Binder mutations against the bacterial exodeoxyribonuclease 7 small subunit

Target, exodeoxyribonuclease 7 small subunit: MKFEDKIKRIDAISEILDEGNVSLDEMTKLYEEGLSLASDCRKYLEKAELKIIDITNKFAETEDEN

Starting minibinder: SSIEDLSIEEFFEEVKEIKEKEAELEAILPSPDFFKELEEKTGLSEEEIEEVFKKLQKKVEEEKMPLDDAIDELYKLLEEKKSQ

All structures and binding effects described here were computed, not measured.

Step 1. Phe11Met and Ile18Leu changed the binder's first helix. Phe11 had sat against target Ile10, Ile13, Ser14, Leu17, Gly34 and Leu35, and Ile18 against target Ala38 and Cys41. The variant was predicted to be about as effective a binder as the starting design, which remained the reference, the best design so far. Met11 gave up target Ile13, Ser14 and Leu17 but reached Tyr31, while Leu18 added target Ile7, Arg42 and Leu45. Losses and gains in packing may have cancelled.

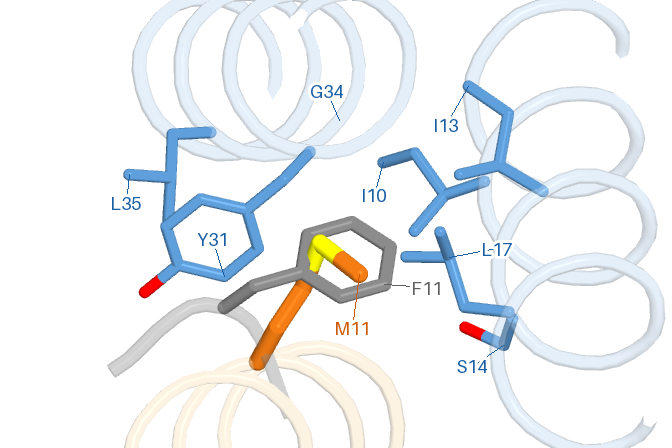
Phe11Met, with the old side chain gray, the new one orange and target residues, including Ile10, Leu17 and Leu35, blue. Dashes in these pictures mark polar contacts in a single prediction; only those that persist from model to model count as bonds in the text.

Step 2. Lys21Gly replaced a residue that touched target Leu45 and formed a salt bridge with Glu49, and Tyr75Phe one that rested on target Ile55, Lys58 and Phe59. The variant's modelled binding underperformed the reference. Phe75 kept the same partners, whereas Gly21 only grazed target Leu45. That suggested position 21 as the cause, especially as glycine also tends to destabilize helices.

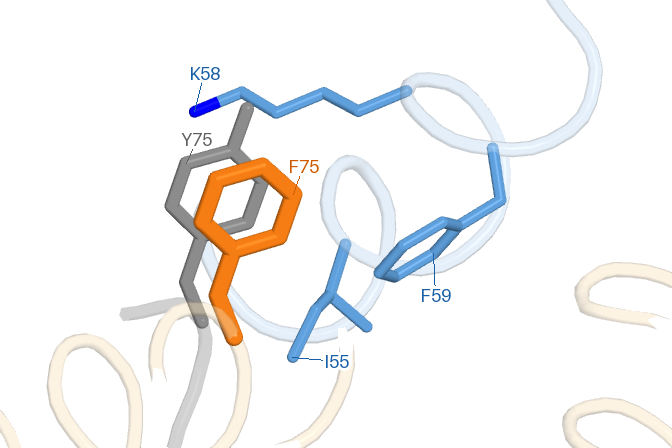
Tyr75Phe beside target Ile55, Lys58 and Phe59.

Step 3. Glu14Pro, Glu40Val, Ile71Gln and Leu78Val came together. Glu14 had paired with target Arg42, and Glu40 had brushed target Glu63. Ile71 had contacted target Ala48, Lys51 and Ile52, and Leu78 target Phe59. The predicted effect was much weaker binding. No reliable bound arrangement emerged, but a proline within a helix and a polar amide on a largely hydrophobic patch were both plausible causes.

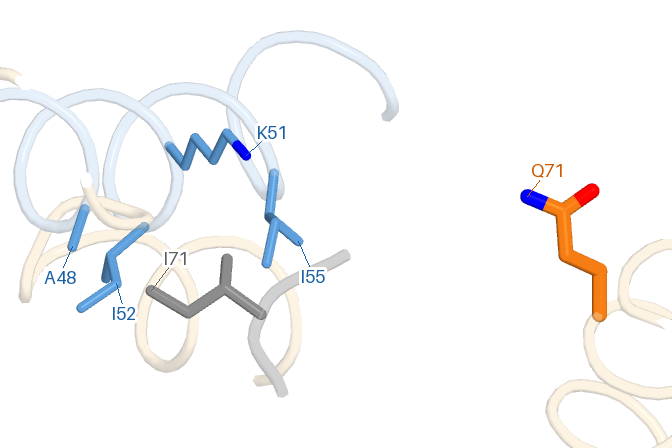
Ile71Gln laid onto the reference pose, near target Ala48, Lys51, Ile52 and Ile55.

Step 4. Ile71Tyr and Leu78Trp enlarged two residues of the binder's fourth helix, the first facing target Ala48, Lys51 and Ile52, the second target Phe59. Against the reference, computed binding was judged far worse. The binder could not be placed with confidence. Perhaps the large rings did not fit where aliphatic side chains had let the helices lie close.

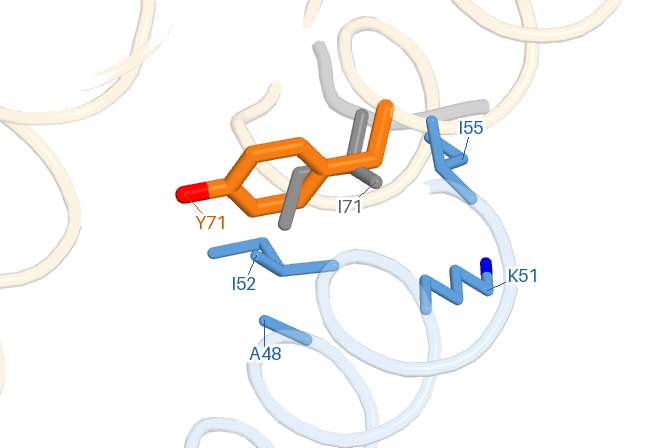
Ile71Tyr with target Ala48, Lys51, Ile52 and Ile55.

Step 5. Ser7Thr added a methyl group to a residue touching target Tyr31, and Lys41Glu reversed the charge of one touching target Thr56 and Ala60. Bearing both, the binder was expected to bind with roughly unchanged strength, and neither was kept. Both new residues retained those partners, so the charge at position 41 seemed to matter little beside its uncharged neighbours.

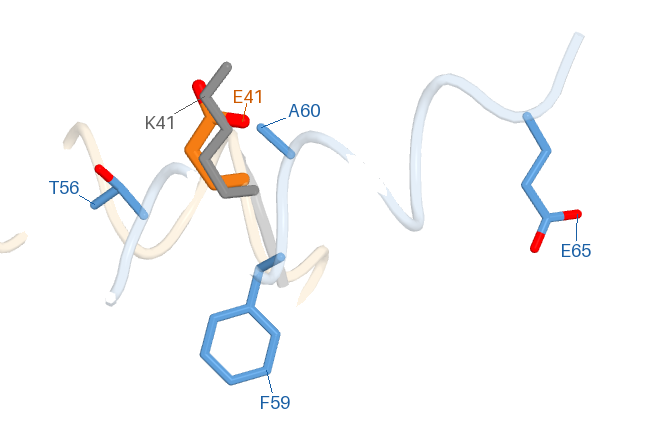
Lys41Glu with target Thr56, Phe59, Ala60 and Glu65.

Step 6. The mutations were Leu29Phe, Glu40Ile, Leu67Ile and Leu78Ala. Leu29, in a loop, had touched target Ile52, and Glu40 had skimmed target Glu63. Leu67 had met target Tyr44 and Ala48, with a backbone hydrogen bond to the former, and Leu78 target Phe59. The direction of predicted binding was sharply downward. Without a dependable model of the complex, the cause stayed open, though three hydrophobic contacts had been reshaped at once.

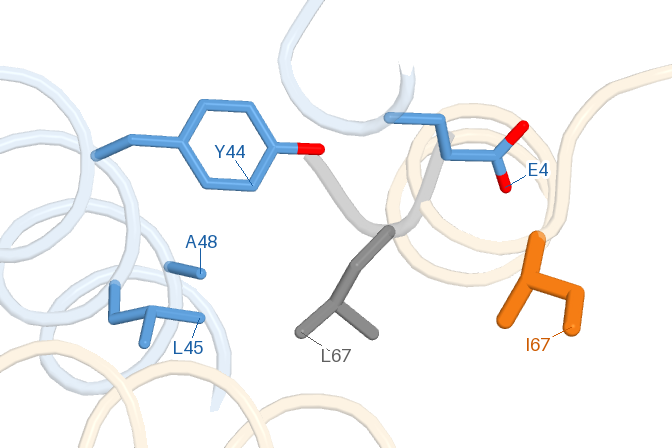
Leu67Ile laid onto the reference pose, near target Tyr44, Leu45 and Ala48.

Step 7. Glu4Arg, Phe34Leu, Leu74Pro and Tyr75His spanned three binder helices. Glu4 had lain against target Leu24 and Tyr31, Phe34 against target Ile52, Leu74 against target Ile55, and Tyr75 against target Ile55, Lys58 and Phe59. This variant was predicted to be a far weaker binder than the reference. Its placement was uncertain. Proline may have distorted the fourth helix, although any of the other mutations could have contributed.

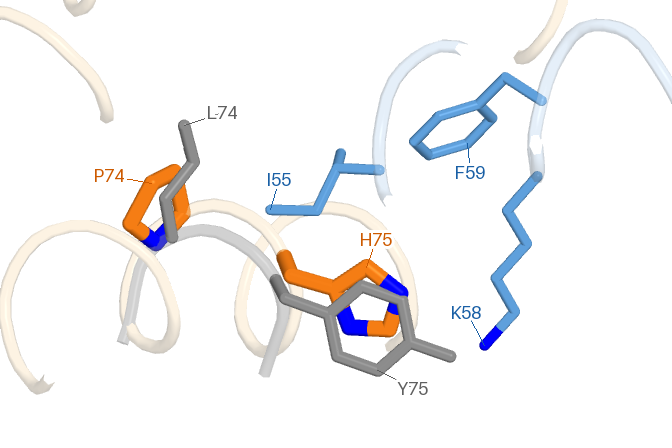
Tyr75His and Leu74Pro with target Ile55, Lys58 and Phe59.

Step 8. Leu25Asn altered a first-helix residue nestled among target Leu45, Glu49 and Ile52, and Lys82Tyr a fourth-helix residue touching target Phe59. Modelled binding fell far short of the reference. No trustworthy contacts could be read. A reasonable guess was that short, polar asparagine covered the target's leucine and isoleucine poorly.

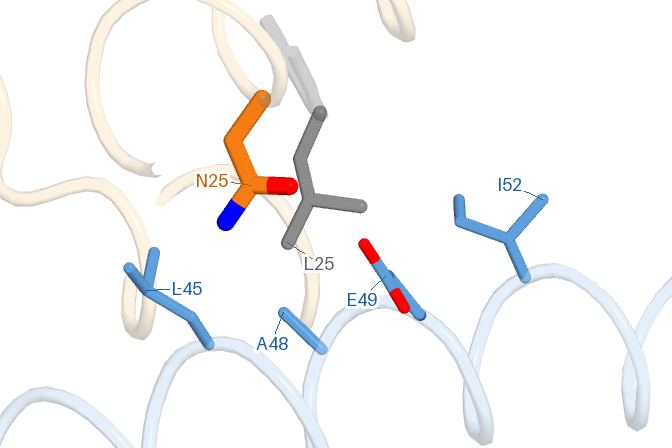
Leu25Asn with target Leu45, Ala48, Glu49 and Ile52.

Step 9. Glu40Arg was paired with Ile71Tyr. Glu40 had hardly reached target Glu63, while Ile71 had fitted against target Ala48, Lys51 and Ile52. The computed effect was much weaker binding. Arg40 made no lasting contact, and Tyr71 exchanged target Ala48 for Ile55. Together with step 4, this suggested that tyrosine was too bulky for the spot beside that alanine, though it was not tested alone.

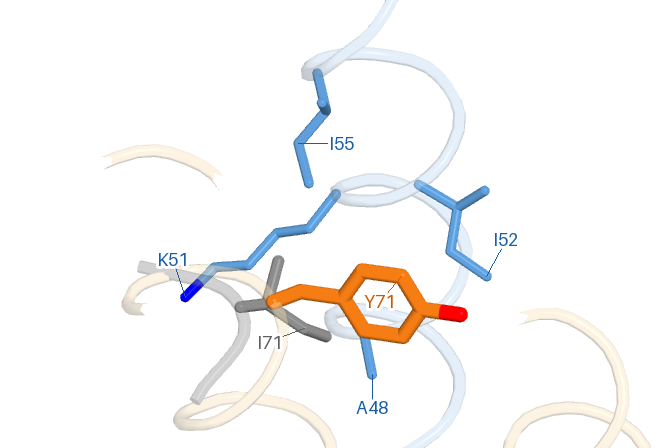
Ile71Tyr beside target Ala48, Lys51, Ile52 and Ile55.

Step 10. This variant carried Ser7Leu, Lys21Pro, Glu22Lys and Glu37Val. Ser7 had contacted target Tyr31, Lys21 target Leu45 and Glu49, and Glu22 target Phe3 and Leu45, while Glu37 had hydrogen-bonded to target Thr56. Predicted binding was judged far worse than that of the reference. No convincing complex formed in the model. Pro21 was a natural suspect, since proline lacks the backbone hydrogen that a helix uses for bonding.

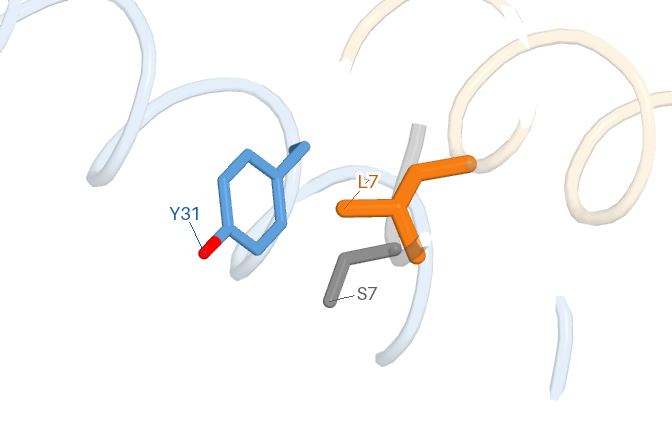
Ser7Leu laid onto the reference pose, next to target Tyr31.

Step 11. Glu4Leu and Lys41Ala removed charges at opposite ends of the interface, where Glu4 had touched target Leu24 and Tyr31, and Lys41 target Thr56 and Ala60. With these mutations, the binder was predicted to bind more strongly, and it became the reference. Leu4 kept only target Leu24, and Ala41 only target Thr56. Binder Ile8 gained target Leu17, while binder Glu37 lost its hydrogen bond to target Thr56. Pairing leucine with leucine may have helped, but the contacts did not clearly explain the gain.

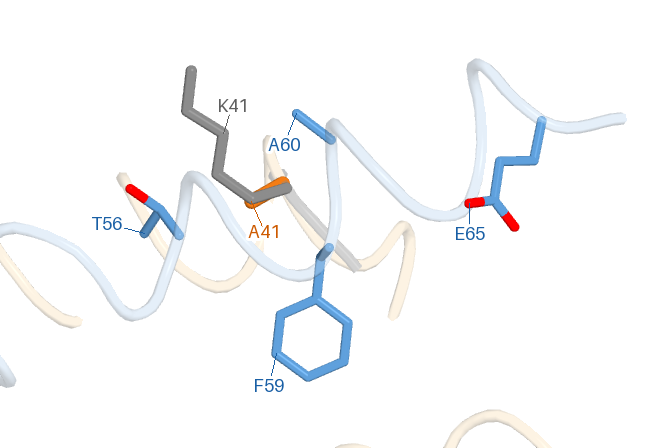
Lys41Ala with target Thr56, Phe59, Ala60 and Glu65.

Step 12. Leu4Glu, Phe11Leu, Glu14Leu and Leu25Ser all fell in the first helix. Leu4 had touched target Leu24, and Phe11 the broad target patch including Ile10, Leu17, Tyr31 and Leu35. Glu14 had bridged to target Arg42, and Leu25 had met target Leu45, Glu49 and Ile52. Expected binding went steeply downward. The bound position was unresolved, but losing a salt bridge and hydrophobic bulk together probably cost too much.

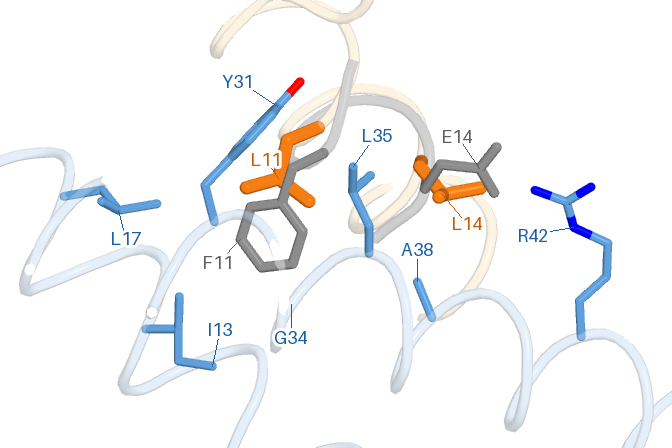
Phe11Leu and Glu14Leu with target residues including Leu17, Tyr31, Leu35 and Arg42.

Step 13. Val15Leu, Glu22Gln, Glu37Gln and Glu79Pro were combined. Val15 had touched target Ile10, Glu22 target Phe3 and Leu45, Glu37 target Thr56 only faintly, and Glu79 target Phe59. The variant was modelled as a much weaker binder than the reference. Leu15 and Gln22 kept their partners, and Gln37 settled against target Thr56. However, both Pro79 and binder Lys82 lost hold of target Phe59, suggesting that proline had disturbed the end of the fourth helix.

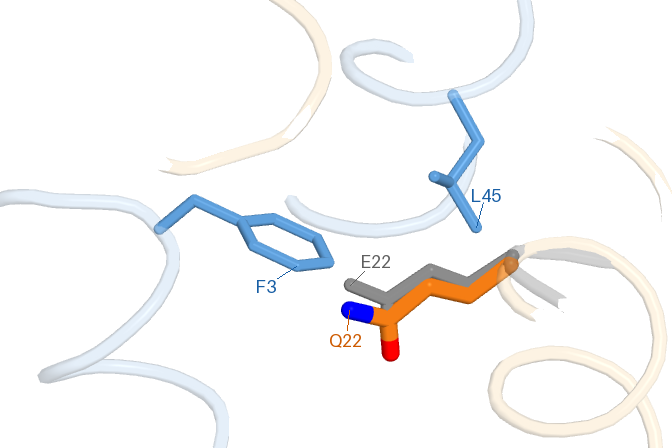
Glu22Gln with target Phe3 and Leu45.

Step 14. Ile3Phe, Glu13Gln, Lys21Tyr and Glu22Lys changed the first helix. Ile3 and Glu13 had made no consistent target contact. Lys21 had met target Leu45 and paired with Glu49, and Glu22 had met target Phe3 and Leu45. The variant's predicted binding outperformed the reference, so all four were carried forward. Tyr21 lay along target Leu45, Glu46 and Glu49, hydrogen-bonding to the last. Lys22 kept the same partners, and binder positions 3 and 13 stayed off the interface. Target Arg42 gained a salt bridge from binder Glu17 and packing from binder Ile18, which left target Ala38. The ring's wider coverage and the new charge pair were plausible reasons, but no mutation was isolated.

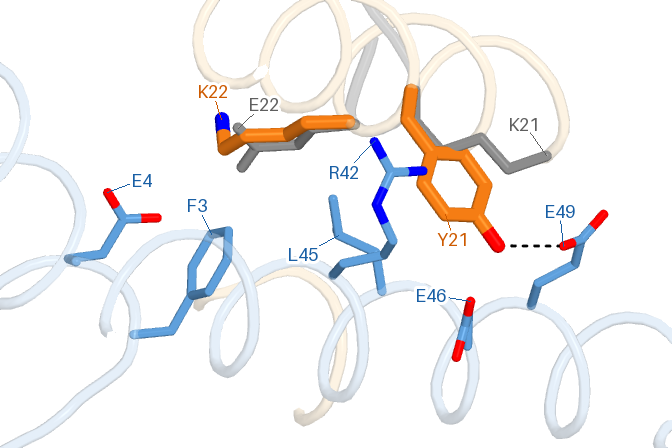
Lys21Tyr and Glu22Lys with target residues including Phe3, Leu45, Glu46 and Glu49.

Step 15. Phe11Tyr added a hydroxyl to the ring covering the target patch around Ile10, Leu17 and Leu35, and Glu79Tyr replaced a residue touching target Phe59. The likely effect was binding neither stronger nor weaker, and the reference stood. Tyr11 kept most of the packing and hydrogen-bonded to target Ser14 and the backbone of target Ile10, while Tyr79 stayed on target Phe59. The new bonds may only have repaid the cost of taking the hydroxyl out of water.

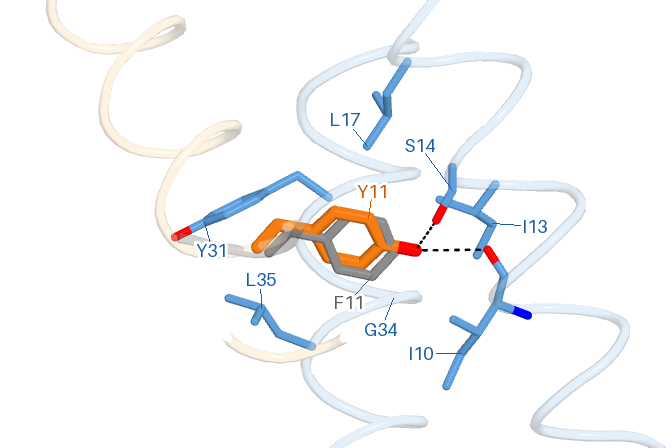
Phe11Tyr with target residues including Ile10, Ser14, Leu17 and Leu35.

Step 16. The mutations were Val15Ala, Leu67Ala, Asp68Ile and Lys82Glu. Val15 had touched target Ile10, Leu67 target Ala48, and Lys82 target Phe59. Asp68 had made a salt bridge with target Lys51 and a backbone hydrogen bond to target Tyr44. Against the reference, computed binding was judged far worse. Ile68 met target Tyr44, Leu45 and Ala48 but made neither polar link. Both alanines largely lost contact, Glu82 stayed on target Phe59, and binder Leu25 and Leu29 slipped off target Ile52. Lost polar links and thinner packing probably both contributed.

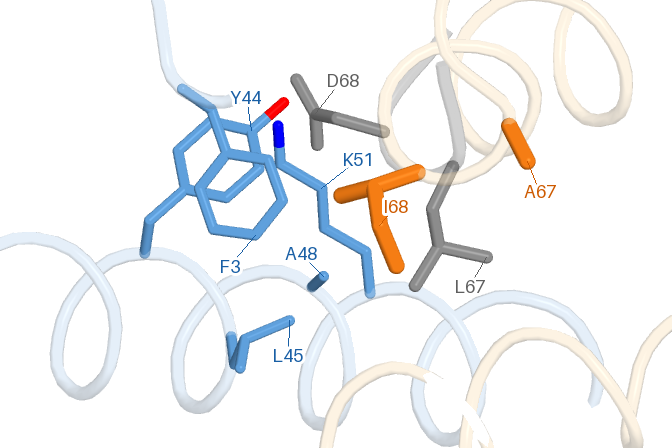
Asp68Ile and Leu67Ala with target residues including Tyr44, Ala48 and Lys51.

The best design overall came from step 14 and was predicted to bind better than the start. It carried Glu4Leu and Lys41Ala from step 11, plus Ile3Phe, Glu13Gln, Lys21Tyr and Glu22Lys.

Final sequence: SSFLDLSIEEFFQEVKEIKEYKAELEAILPSPDFFKELEEATGLSEEEIEEVFKKLQKKVEEEKMPLDDAIDELYKLLEEKKSQ

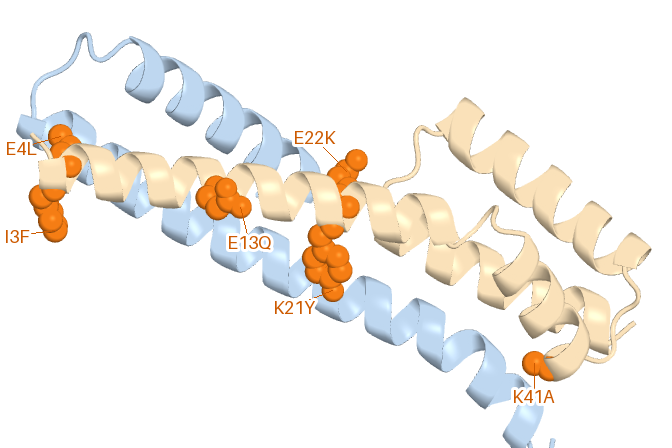
The whole final complex, with the target pale blue, the binder pale orange and side chains that differ from the start as orange spheres.

Because mutations always came in groups, preferences at single positions remained inferences. The predictions favored a long hydrophobic face on the binder's first helix: leucine at 4 against target Leu24, a large side chain at 11 (Phe, Tyr or Met) near target Ile10 and Leu35, an aliphatic one at 18 by target Cys41, and leucine at 25 against target Leu45 and Ile52. Position 21 did best with a side chain that could both cover target Leu45 and bond to Glu49, as tyrosine did. On the fourth helix, they favored keeping Leu67 and Ile71 by target Ala48, Leu74 on target Ile55, and Tyr75 and Leu78 on target Phe59.

Around that face, the favored design matched the target's charges, with binder Glu14 and Glu17 for target Arg42, binder Asp68 and Asp72 for target Lys51, and binder Lys19 for target Asp11. Binder position 41 appeared to need no charge. The predictions disfavored variants with proline or glycine in the contacting helices, small polar residues at 25, glutamine or tyrosine at 71, or several hydrophobic contacts trimmed at once.